Side-chain substitutions in a minibinder against a DUF4442 protein

The surface covered by the binder is a largely nonpolar patch of helices, bordered by strands, loops and several arginines. It belongs to a DUF4442 domain-containing protein from Gammaproteobacteria, and the 94-residue binder meets it mainly through its fourth helix.

Target sequence: MKLPDIRSIYALPGGRRLISRGIGFVAPYSGSIGARVEALADGHARLRMPDKRSNRNHLSSIHACALSTLAETTAGLSVLYSLPADMRGIAVHLGVDYHAKARGPIVATARWAVPASGEQVERDIEVLMHDRDDVLVASAIVRYRLGPRG

Starting binder sequence: SEFEEVKKKANELIDKAVQAIKDGDENKGMSYVKMALSAIKNSNLSSKQKDYLYKMVGQMLDDNYKKIKASGDKKKAENMLLLYFAWAWGRNFS

In silico complex, binder last:
């Protein structure tokens, strides 16, 4: 049985836009930050979050919770894209360090080591978040518990 | 049997999801997919039986995507892919 998967959707013209739209349908809270998919690959994801008013704190910088949501979302899409079809996962930890005031659009890049099919493991997904001047404004670890389906 | 009951319910919900896409209501389509996945997840079926039903749901969505794509309706075909995205999300993270 050959089903379309997120890889097949990603490969289509406009596939990044479709996946970005899909976040809001499956996870409205995560979708509220307005992140757009720029790239997906095995063990990798890059998303861009706009500097919109609903993402700002009272000091007109990007809200810490918007950055945390961006990190979790970027890691989650990386897992969805990368994980073998017979595997499933759940996030069990999100830790974020805030290094600088975040202003303007923020680019998040997730990187991690994808496990082999059949493994029961935990994996830390590193998410680095940079502003438009390439300043590291935040960094995160999203830990996933991964294992075979069923 | 519970297996036949859950299979029937999931089948009916996915049929409704596809009809919702045909009617132009992708939000309702998404809700029906989520309901189908929840019915499988929350059942007392074995892991093997649940996996069979998850695969059945995925196959139903793929079959309908292909039919709608072949009809030339690009927007509805795209909306069918959103339902498949929801299936993939729910299967991977549930």
């Amino acid at each position: 049985m050959k089903l379309p998967d997120i890889r097949s959707i990603y490969a289509l013209p406009g596939g990044r836009r479709l996946i970005s739209r899909g976040i809001g349908f499956v996870a409205p809270y995560s979708g509220s930050i307005g992140a757009r998919v720029e790239a997906l690959a095995d063990g990798h994801a890059r998303l861009r979050m706009p500097d919109k008013r609903s993402n700002r704190n009272h000091l007109s910088s990007i809200h810490a919770c918007a950055l945390s949501t961006l990190a979790e979302t970027t890691a989650g899409l990386s897992v969805l894209y990368s994980l073998p079809a017979d595997m499933r996962g759940i996030a069990v930890h999100l830790g974020v360090d805030y290094h600088a005031k975040a202003r303007g659009p923020i680019v998040a890049t997730a990187r991690w080591a994808v496990p082999a099919s059949g493994e029961q493991v935990e994996r830390d997904i590193e998410v680095l978040m940079h502003d438009r001047d390439d300043v590291l404004v935040a960094s995160a670890i999203v830990r996933y518990r991964l294992g075979p389906r069923g | 049997s519970e297996f036949e009951e859950v299979k029937k319910k999931a089948n009916e919900l996915i049929d409704k999801a596809v009809q919702a896409i045909k009617d132009g209501d992708e939000n309702k389509g998404m809700s029906y997919v989520k309901m189908a996945l929840s019915a499988i997840k929350n059942s007392n079926l074995s892991s093997k039986q649940k996996d069979y039903l998850y695969k059945m749901v995925g196959q139903m969505l793929d079959d309908n995507y292909k039919k709608i794509k072949a009809s030339g309706d690009k927007k509805k075909a795209e909306n069918m892919l959103l339902l498949y995205f929801a299936w993939a999300w729910g299967r991977n993270f549930s």

All structures and changes in binding described here are computed, and none has been checked by experiment. Each candidate makes substitutions in the binder and is compared with the baseline, the best design so far, which is initially the starting sequence.

1. Q: Binder Asn92 touches target Leu80 and hydrogen-bonds to target Arg149 and Gly89. What does methionine in place of Asn92 do? A: Predicted affinity increases, and this candidate becomes the baseline. Met92 gives up the Arg149 bond, keeps the backbone pairing with Gly89 and lies against target Leu80, Leu83 and Arg88. Binder Arg91 also gains a hydrogen bond to the backbone of target Ala85. A flexible, nonpolar chain probably suits these leucines better than an amide does.

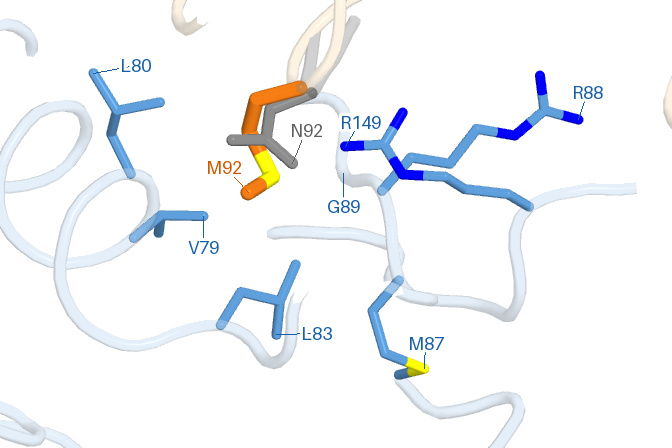
Methionine (orange) in place of Asn92 (gray), with target residues including Leu80, Leu83, Arg88 and Gly89 in blue. In every panel, a dashed line is a polar contact in that particular model; the text goes by what most predictions agree on, which may be fewer bonds.

2. Q: Ser47, in the binder's third helix, rests on target Gly150. How does alanine in place of Ser47 fare? A: It is predicted to be tolerated, without gain, so the baseline stays. Alanine makes the same contact, suggesting that the hydroxyl adds little.

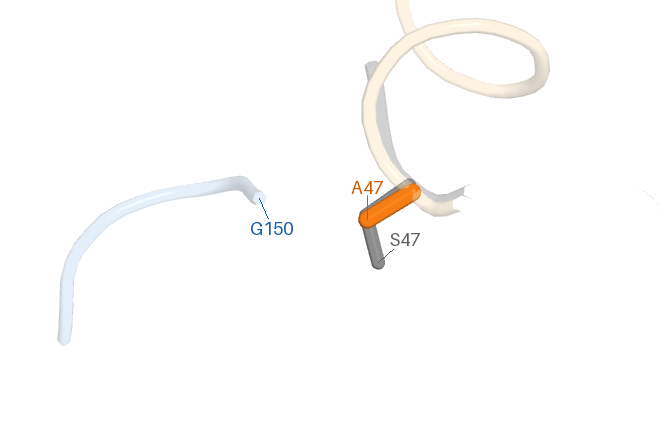
Alanine in place of Ser47, beside target Gly150.

3. Q: Phe85, in the binder's fourth helix, sits among target Ile6, Ile19, Gly22, Val26, Leu77 and Leu80. What follows from aspartate in place of Phe85? A: Predicted affinity decreases sharply, and Phe85 stays. The complex cannot be modelled reliably, so the new contacts are unknown. Removing a large ring and burying a charge in this oily pocket would both be expected to cost binding.

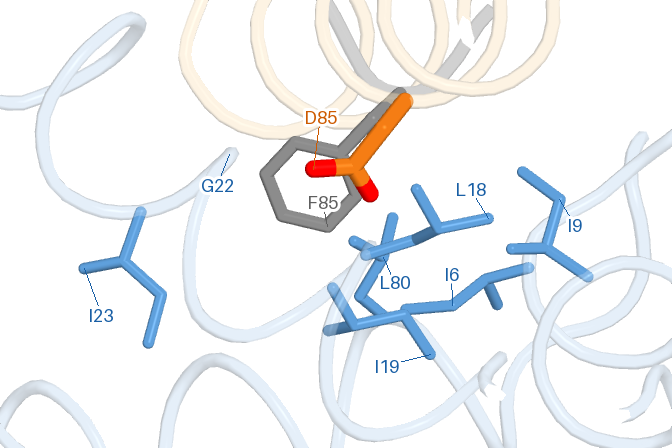
Aspartate in place of Phe85, with target Ile6, Ile19, Gly22 and Leu80.

4. Q: Near the binder's C-terminus, Phe93 contacts target Gly76, Val79, Leu80 and Tyr144. What happens with serine in place of Phe93? A: Predicted affinity is about the same, and the baseline stands. Serine only grazes target Gly89 and Ile90, while binder Lys34 and Asp62 gain contacts elsewhere. The ring may contribute less than its packing suggests.

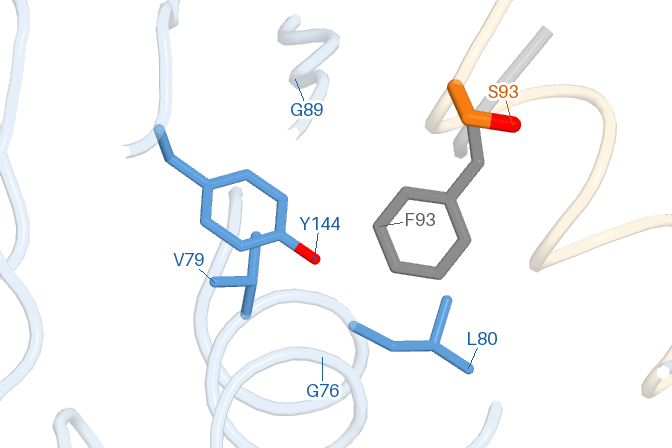
Serine in place of Phe93, with target Gly76, Val79, Gly89 and Tyr144.

5. Q: Binder Gln59 touches target Leu3, while binder Arg91 lies against target Arg149 and hydrogen-bonds to the backbone of target Ala85. What of glutamate in place of Gln59 with tyrosine in place of Arg91? A: The pair is computed to be neutral and is not kept. Glu59 touches target Met1 instead. Tyr91 loses the Ala85 bond but still lies against Arg149, where relief of charge repulsion may offset that loss.

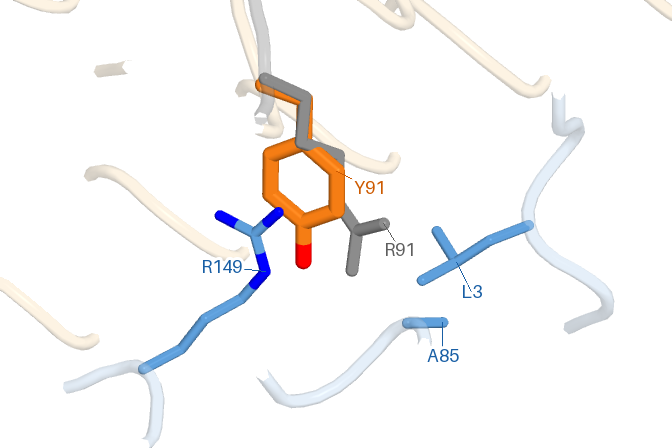
Tyrosine in place of Arg91, with target Leu3, Ala85 and Arg149.

6. Q: Binder Asp62 meets target Pro4, and binder Trp89 meets target Val26. What results from phenylalanine in place of Asp62 and lysine in place of Trp89? A: Together they are predicted to be very damaging and are dropped. Both contacts persist, but binder Lys34 loses its hydrogen bond to the backbone of target Phe25. Lysine's charge may be poorly suited to the nonpolar surface at Val26, although neither substitution is tested alone.

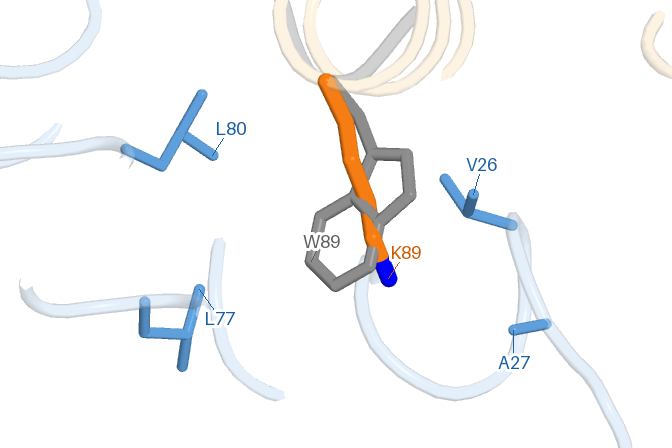
Lysine in place of Trp89, with target Val26, Ala27, Leu77 and Leu80.

7. Q: What does tyrosine in place of Arg91 do alone, given the arginine's contacts with target Ala85 and Arg149? A: Predicted affinity hardly moves, and Arg91 remains. The Ala85 bond disappears again, and binder Trp89 gains contact with target Leu77 and Leu80. The hydrogen bond to Arg149 survives because it uses the binder's backbone, which may explain the tolerance.

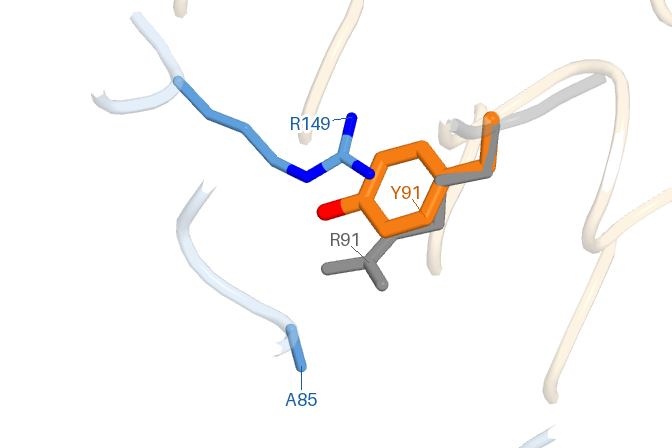
Tyrosine in place of Arg91, near target Ala85 and Arg149.

8. Q: Met30, in the binder's second helix, leans on target Phe25. How does tryptophan in place of Met30 compare? A: The computed effect is negligible, leaving the baseline as it is. Trp30 touches target Phe25 and Val26 and hydrogen-bonds to the Phe25 backbone, while binder Lys34 loses its own bond there. The gain and loss may cancel.

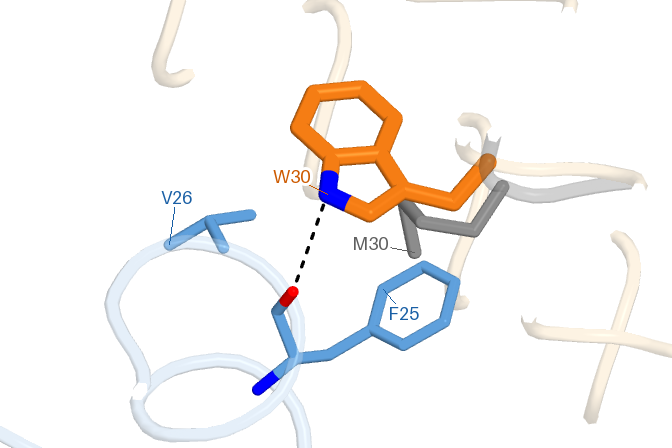
Tryptophan in place of Met30, with target Phe25 and Val26.

9. Q: Binder Glu26 has no consistent target contact in the baseline, whereas nearby Met30 touches target Phe25. What about leucine in place of Glu26 with isoleucine in place of Met30? A: The pair is computed to be favorable, and both enter the baseline. Leu26 and Ile30 each lie against Phe25, although binder Leu82 no longer does. They plausibly give the ring a better nonpolar cover, but their separate contributions are unknown.

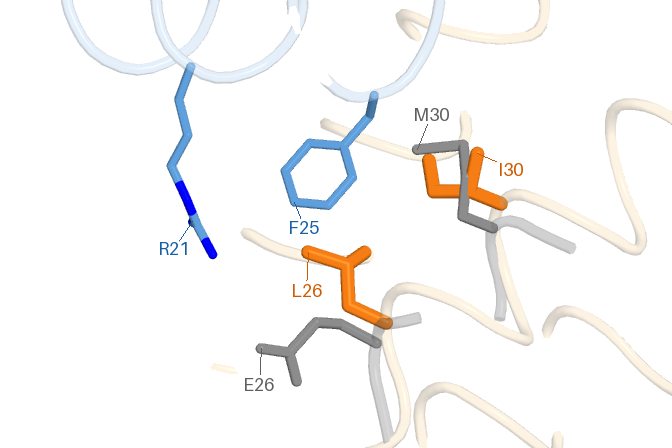
Leucine in place of Glu26 and isoleucine in place of Met30, with target Arg21 and Phe25.

10. Q: Binder Phe93 still contacts target Gly76, Val79, Leu80 and Tyr144. What does histidine in place of Phe93 bring? A: Predicted affinity holds roughly level, so the baseline is unchanged. The more polar ring rests on target Ile90 instead, and binder Trp89 picks up Gly76, perhaps compensating.

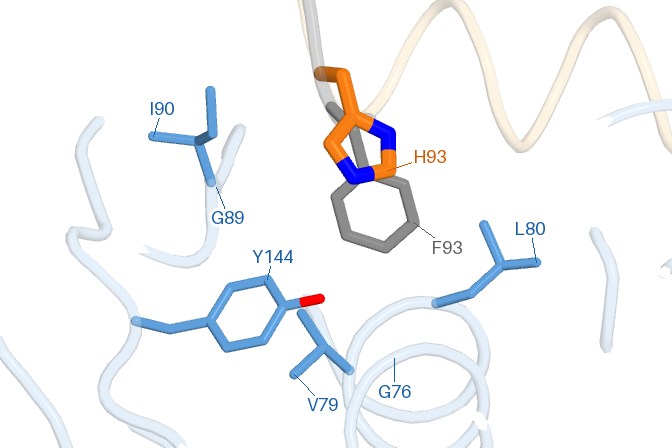
Histidine in place of Phe93, with target Gly76, Val79, Ile90 and Tyr144.

11. Q: Binder Leu26 touches target Phe25, and binder Met92 touches target Leu80, Leu83 and Arg88. How do tyrosine in place of Leu26 and leucine in place of Met92 fare? A: Predicted affinity decreases greatly, and neither is kept. Those contacts remain, and Leu92 reaches target Val79 as binder Phe93 loses it. Such small shifts do not explain the result, and either substitution could be responsible.

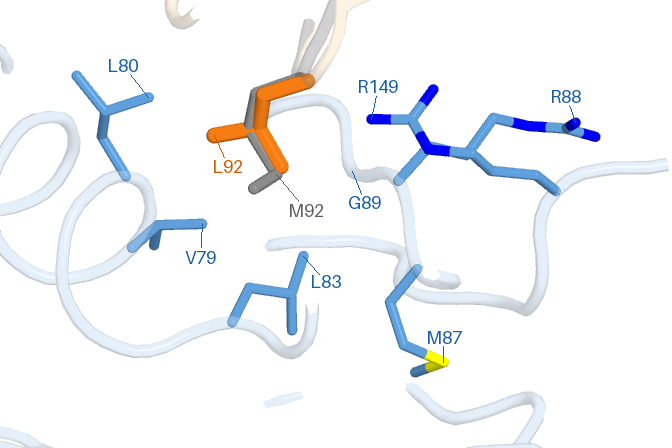
Leucine in place of Met92, with target Val79, Leu80, Leu83 and Arg88.

12. Q: With binder Leu26 resting on target Phe25, what is the effect of tryptophan in place of Leu26? A: It is computed to be unfavorable, so leucine stays. Trp26 touches Phe25, but binder Ile30 loses that contact, suggesting that the bulky ring crowds its neighbor out.

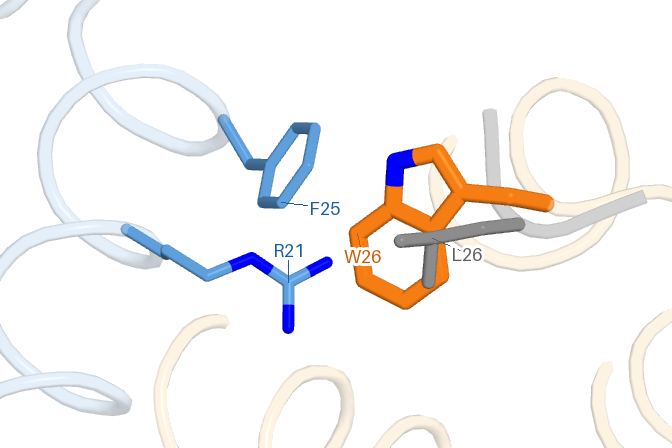
Tryptophan in place of Leu26, with target Arg21 and Phe25.

13. Q: Binder Asp51 only brushes target Arg149, while binder Met92 lies against target Leu80, Leu83 and Arg88. What comes of tyrosine in place of Asp51 and glutamate in place of Met92? A: The combination is predicted to be severely damaging and is discarded. Tyr51 contacts Arg149 and Glu92 forms a salt bridge with it, but the leucine packing vanishes and binder Arg91 loses its hydrogen bonds to target Ala85 and Arg149. The charge pair probably cannot repay these losses, though Tyr51 may share the blame.

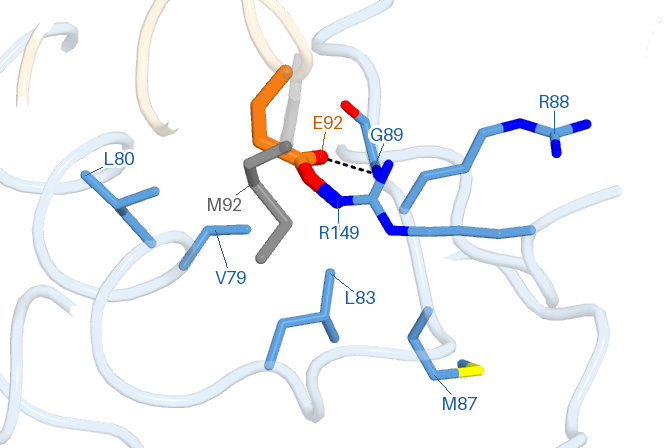
Glutamate in place of Met92, with target Leu80, Leu83, Gly89 and Arg149.

14. Q: Tyr84, in the binder's fourth helix, rests on target Pro4 and hydrogen-bonds to its backbone. What does tryptophan in place of Tyr84 change? A: Predicted affinity stays much the same, as the baseline does. Trp84 keeps the packing without the bond, so that bond appears dispensable.

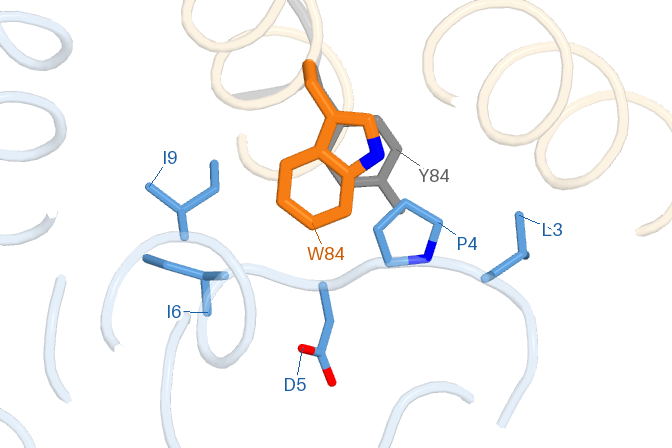
Tryptophan in place of Tyr84, with target Leu3, Pro4 and Ile9.

15. Q: Binder Leu81 touches target Leu18, and binder Phe93 touches target Gly76, Val79, Leu80 and Tyr144. What happens with tyrosine in place of Leu81 and leucine in place of Phe93? A: This candidate is computed to be strongly unfavorable and is set aside. Tyr81 reaches target Ile9, Leu12 and Leu18, while Leu93 merely skims target Gly89. The earlier tolerance at position 93 points to an ill-fitting Tyr81, but that substitution is not isolated.

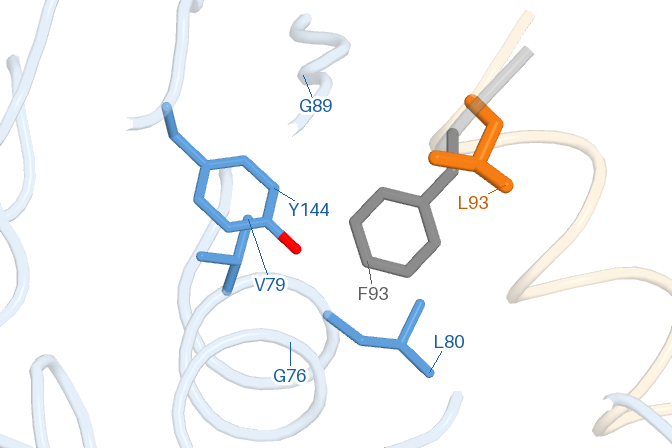
Leucine in place of Phe93, with target Gly76, Val79, Gly89 and Tyr144.

16. Q: Binder Tyr84 retains its packing and hydrogen bond at target Pro4. How does isoleucine in place of Tyr84 compare? A: It is predicted to be advantageous and joins the baseline. Ile84 touches Pro4 without the bond, so the contacts alone do not explain the gain. A compact aliphatic group may fit here more easily than tyrosine or tryptophan.

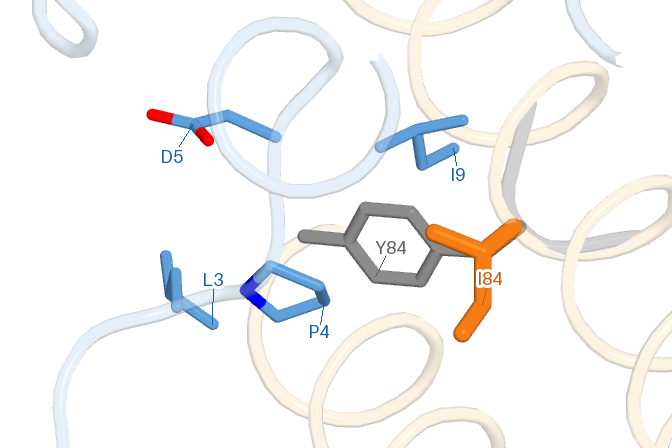
Isoleucine in place of Tyr84, with target Leu3, Pro4 and Ile9.

17. Q: Binder Leu81 now touches target Leu12 and Leu18, and binder Arg91 engages target Ala85 and Arg149. What of valine in place of Leu81 with glycine in place of Arg91? A: The pair is predicted to be tolerated but no better, and is not adopted. Val81 keeps both leucine contacts and adds target Ile9. Gly91 retains only the backbone bond to Arg149, which binder Tyr54 now touches. The arginine side chain again seems unnecessary.

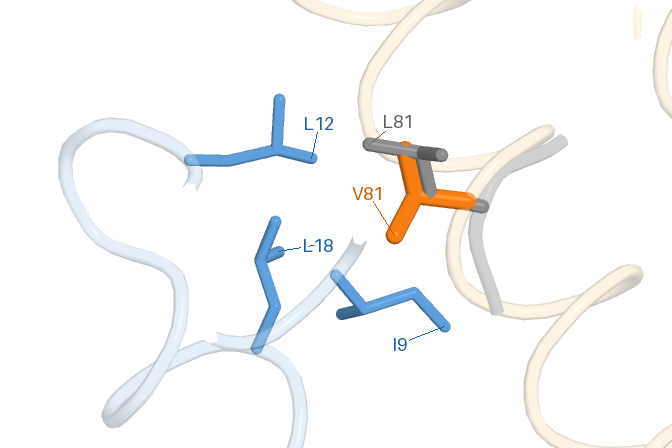
Valine in place of Leu81, with target Ile9, Leu12 and Leu18.

18. Q: In this baseline, binder Phe93 contacts target Gly76, Val79 and Tyr144. What does glycine in place of Phe93 do? A: There is little change in predicted affinity, and Phe93 is retained. Glycine makes only glancing contact with target Gly89, while contacts shift elsewhere, including around target Phe25 and Val26. As with serine, the ring appears dispensable.

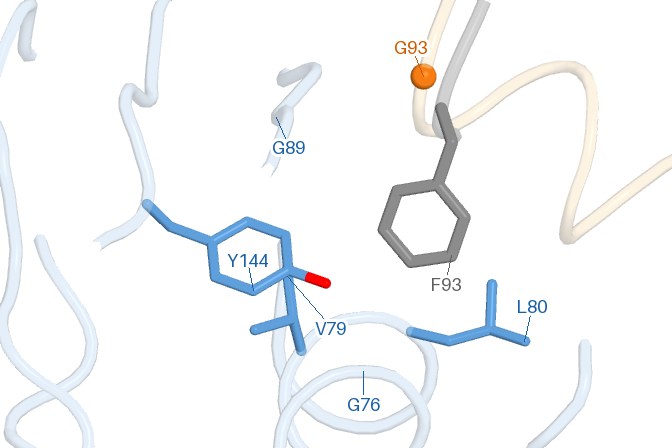
Glycine in place of Phe93, with target Gly76, Val79, Gly89 and Tyr144.

The best design overall is candidate 16. It carries leucine in place of Glu26, isoleucine in place of Met30, isoleucine in place of Tyr84 and methionine in place of Asn92. Its predicted affinity is far above that of the start, and its interface is modelled with confidence.

Final binder sequence: SEFEEVKKKANELIDKAVQAIKDGDLNKGISYVKMALSAIKNSNLSSKQKDYLYKMVGQMLDDNYKKIKASGDKKKAENMLLLIFAWAWGRMFS

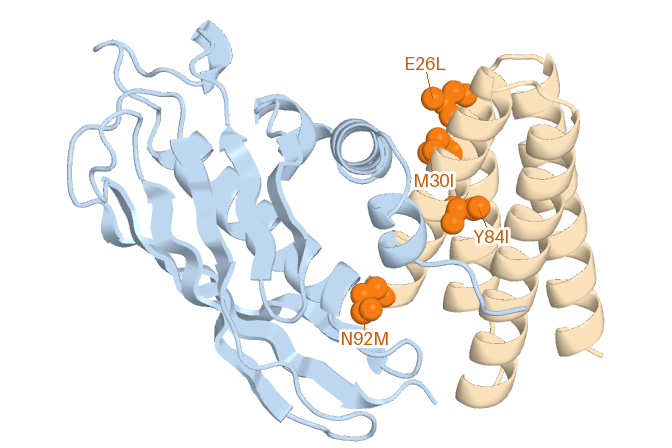
The final complex, with the target pale blue, the binder pale orange and side chains that differ from the start as orange spheres.

For this target, the predictions favor a well-fitted nonpolar face on the binder's fourth helix. They favor phenylalanine at binder position 85, in the pocket between the target's helices, methionine at 92 against target Leu80 and Leu83, and isoleucine at 84 beside target Pro4. Tryptophan at 89 and a modest aliphatic residue at 81 also seem preferred, although that evidence comes from paired substitutions. On the second helix, Leu26 and Ile30 are favored together around target Phe25.

Binder positions 47, 91 and 93 appear permissive. The predictions argue against aspartate at 85 and tryptophan at 26 and, less certainly, against a charge at 89 or 92 and tyrosine at 81. Tyrosine at 26 combined with leucine at 92 is also disfavored, so preserving nonpolar contacts does not by itself preserve predicted affinity.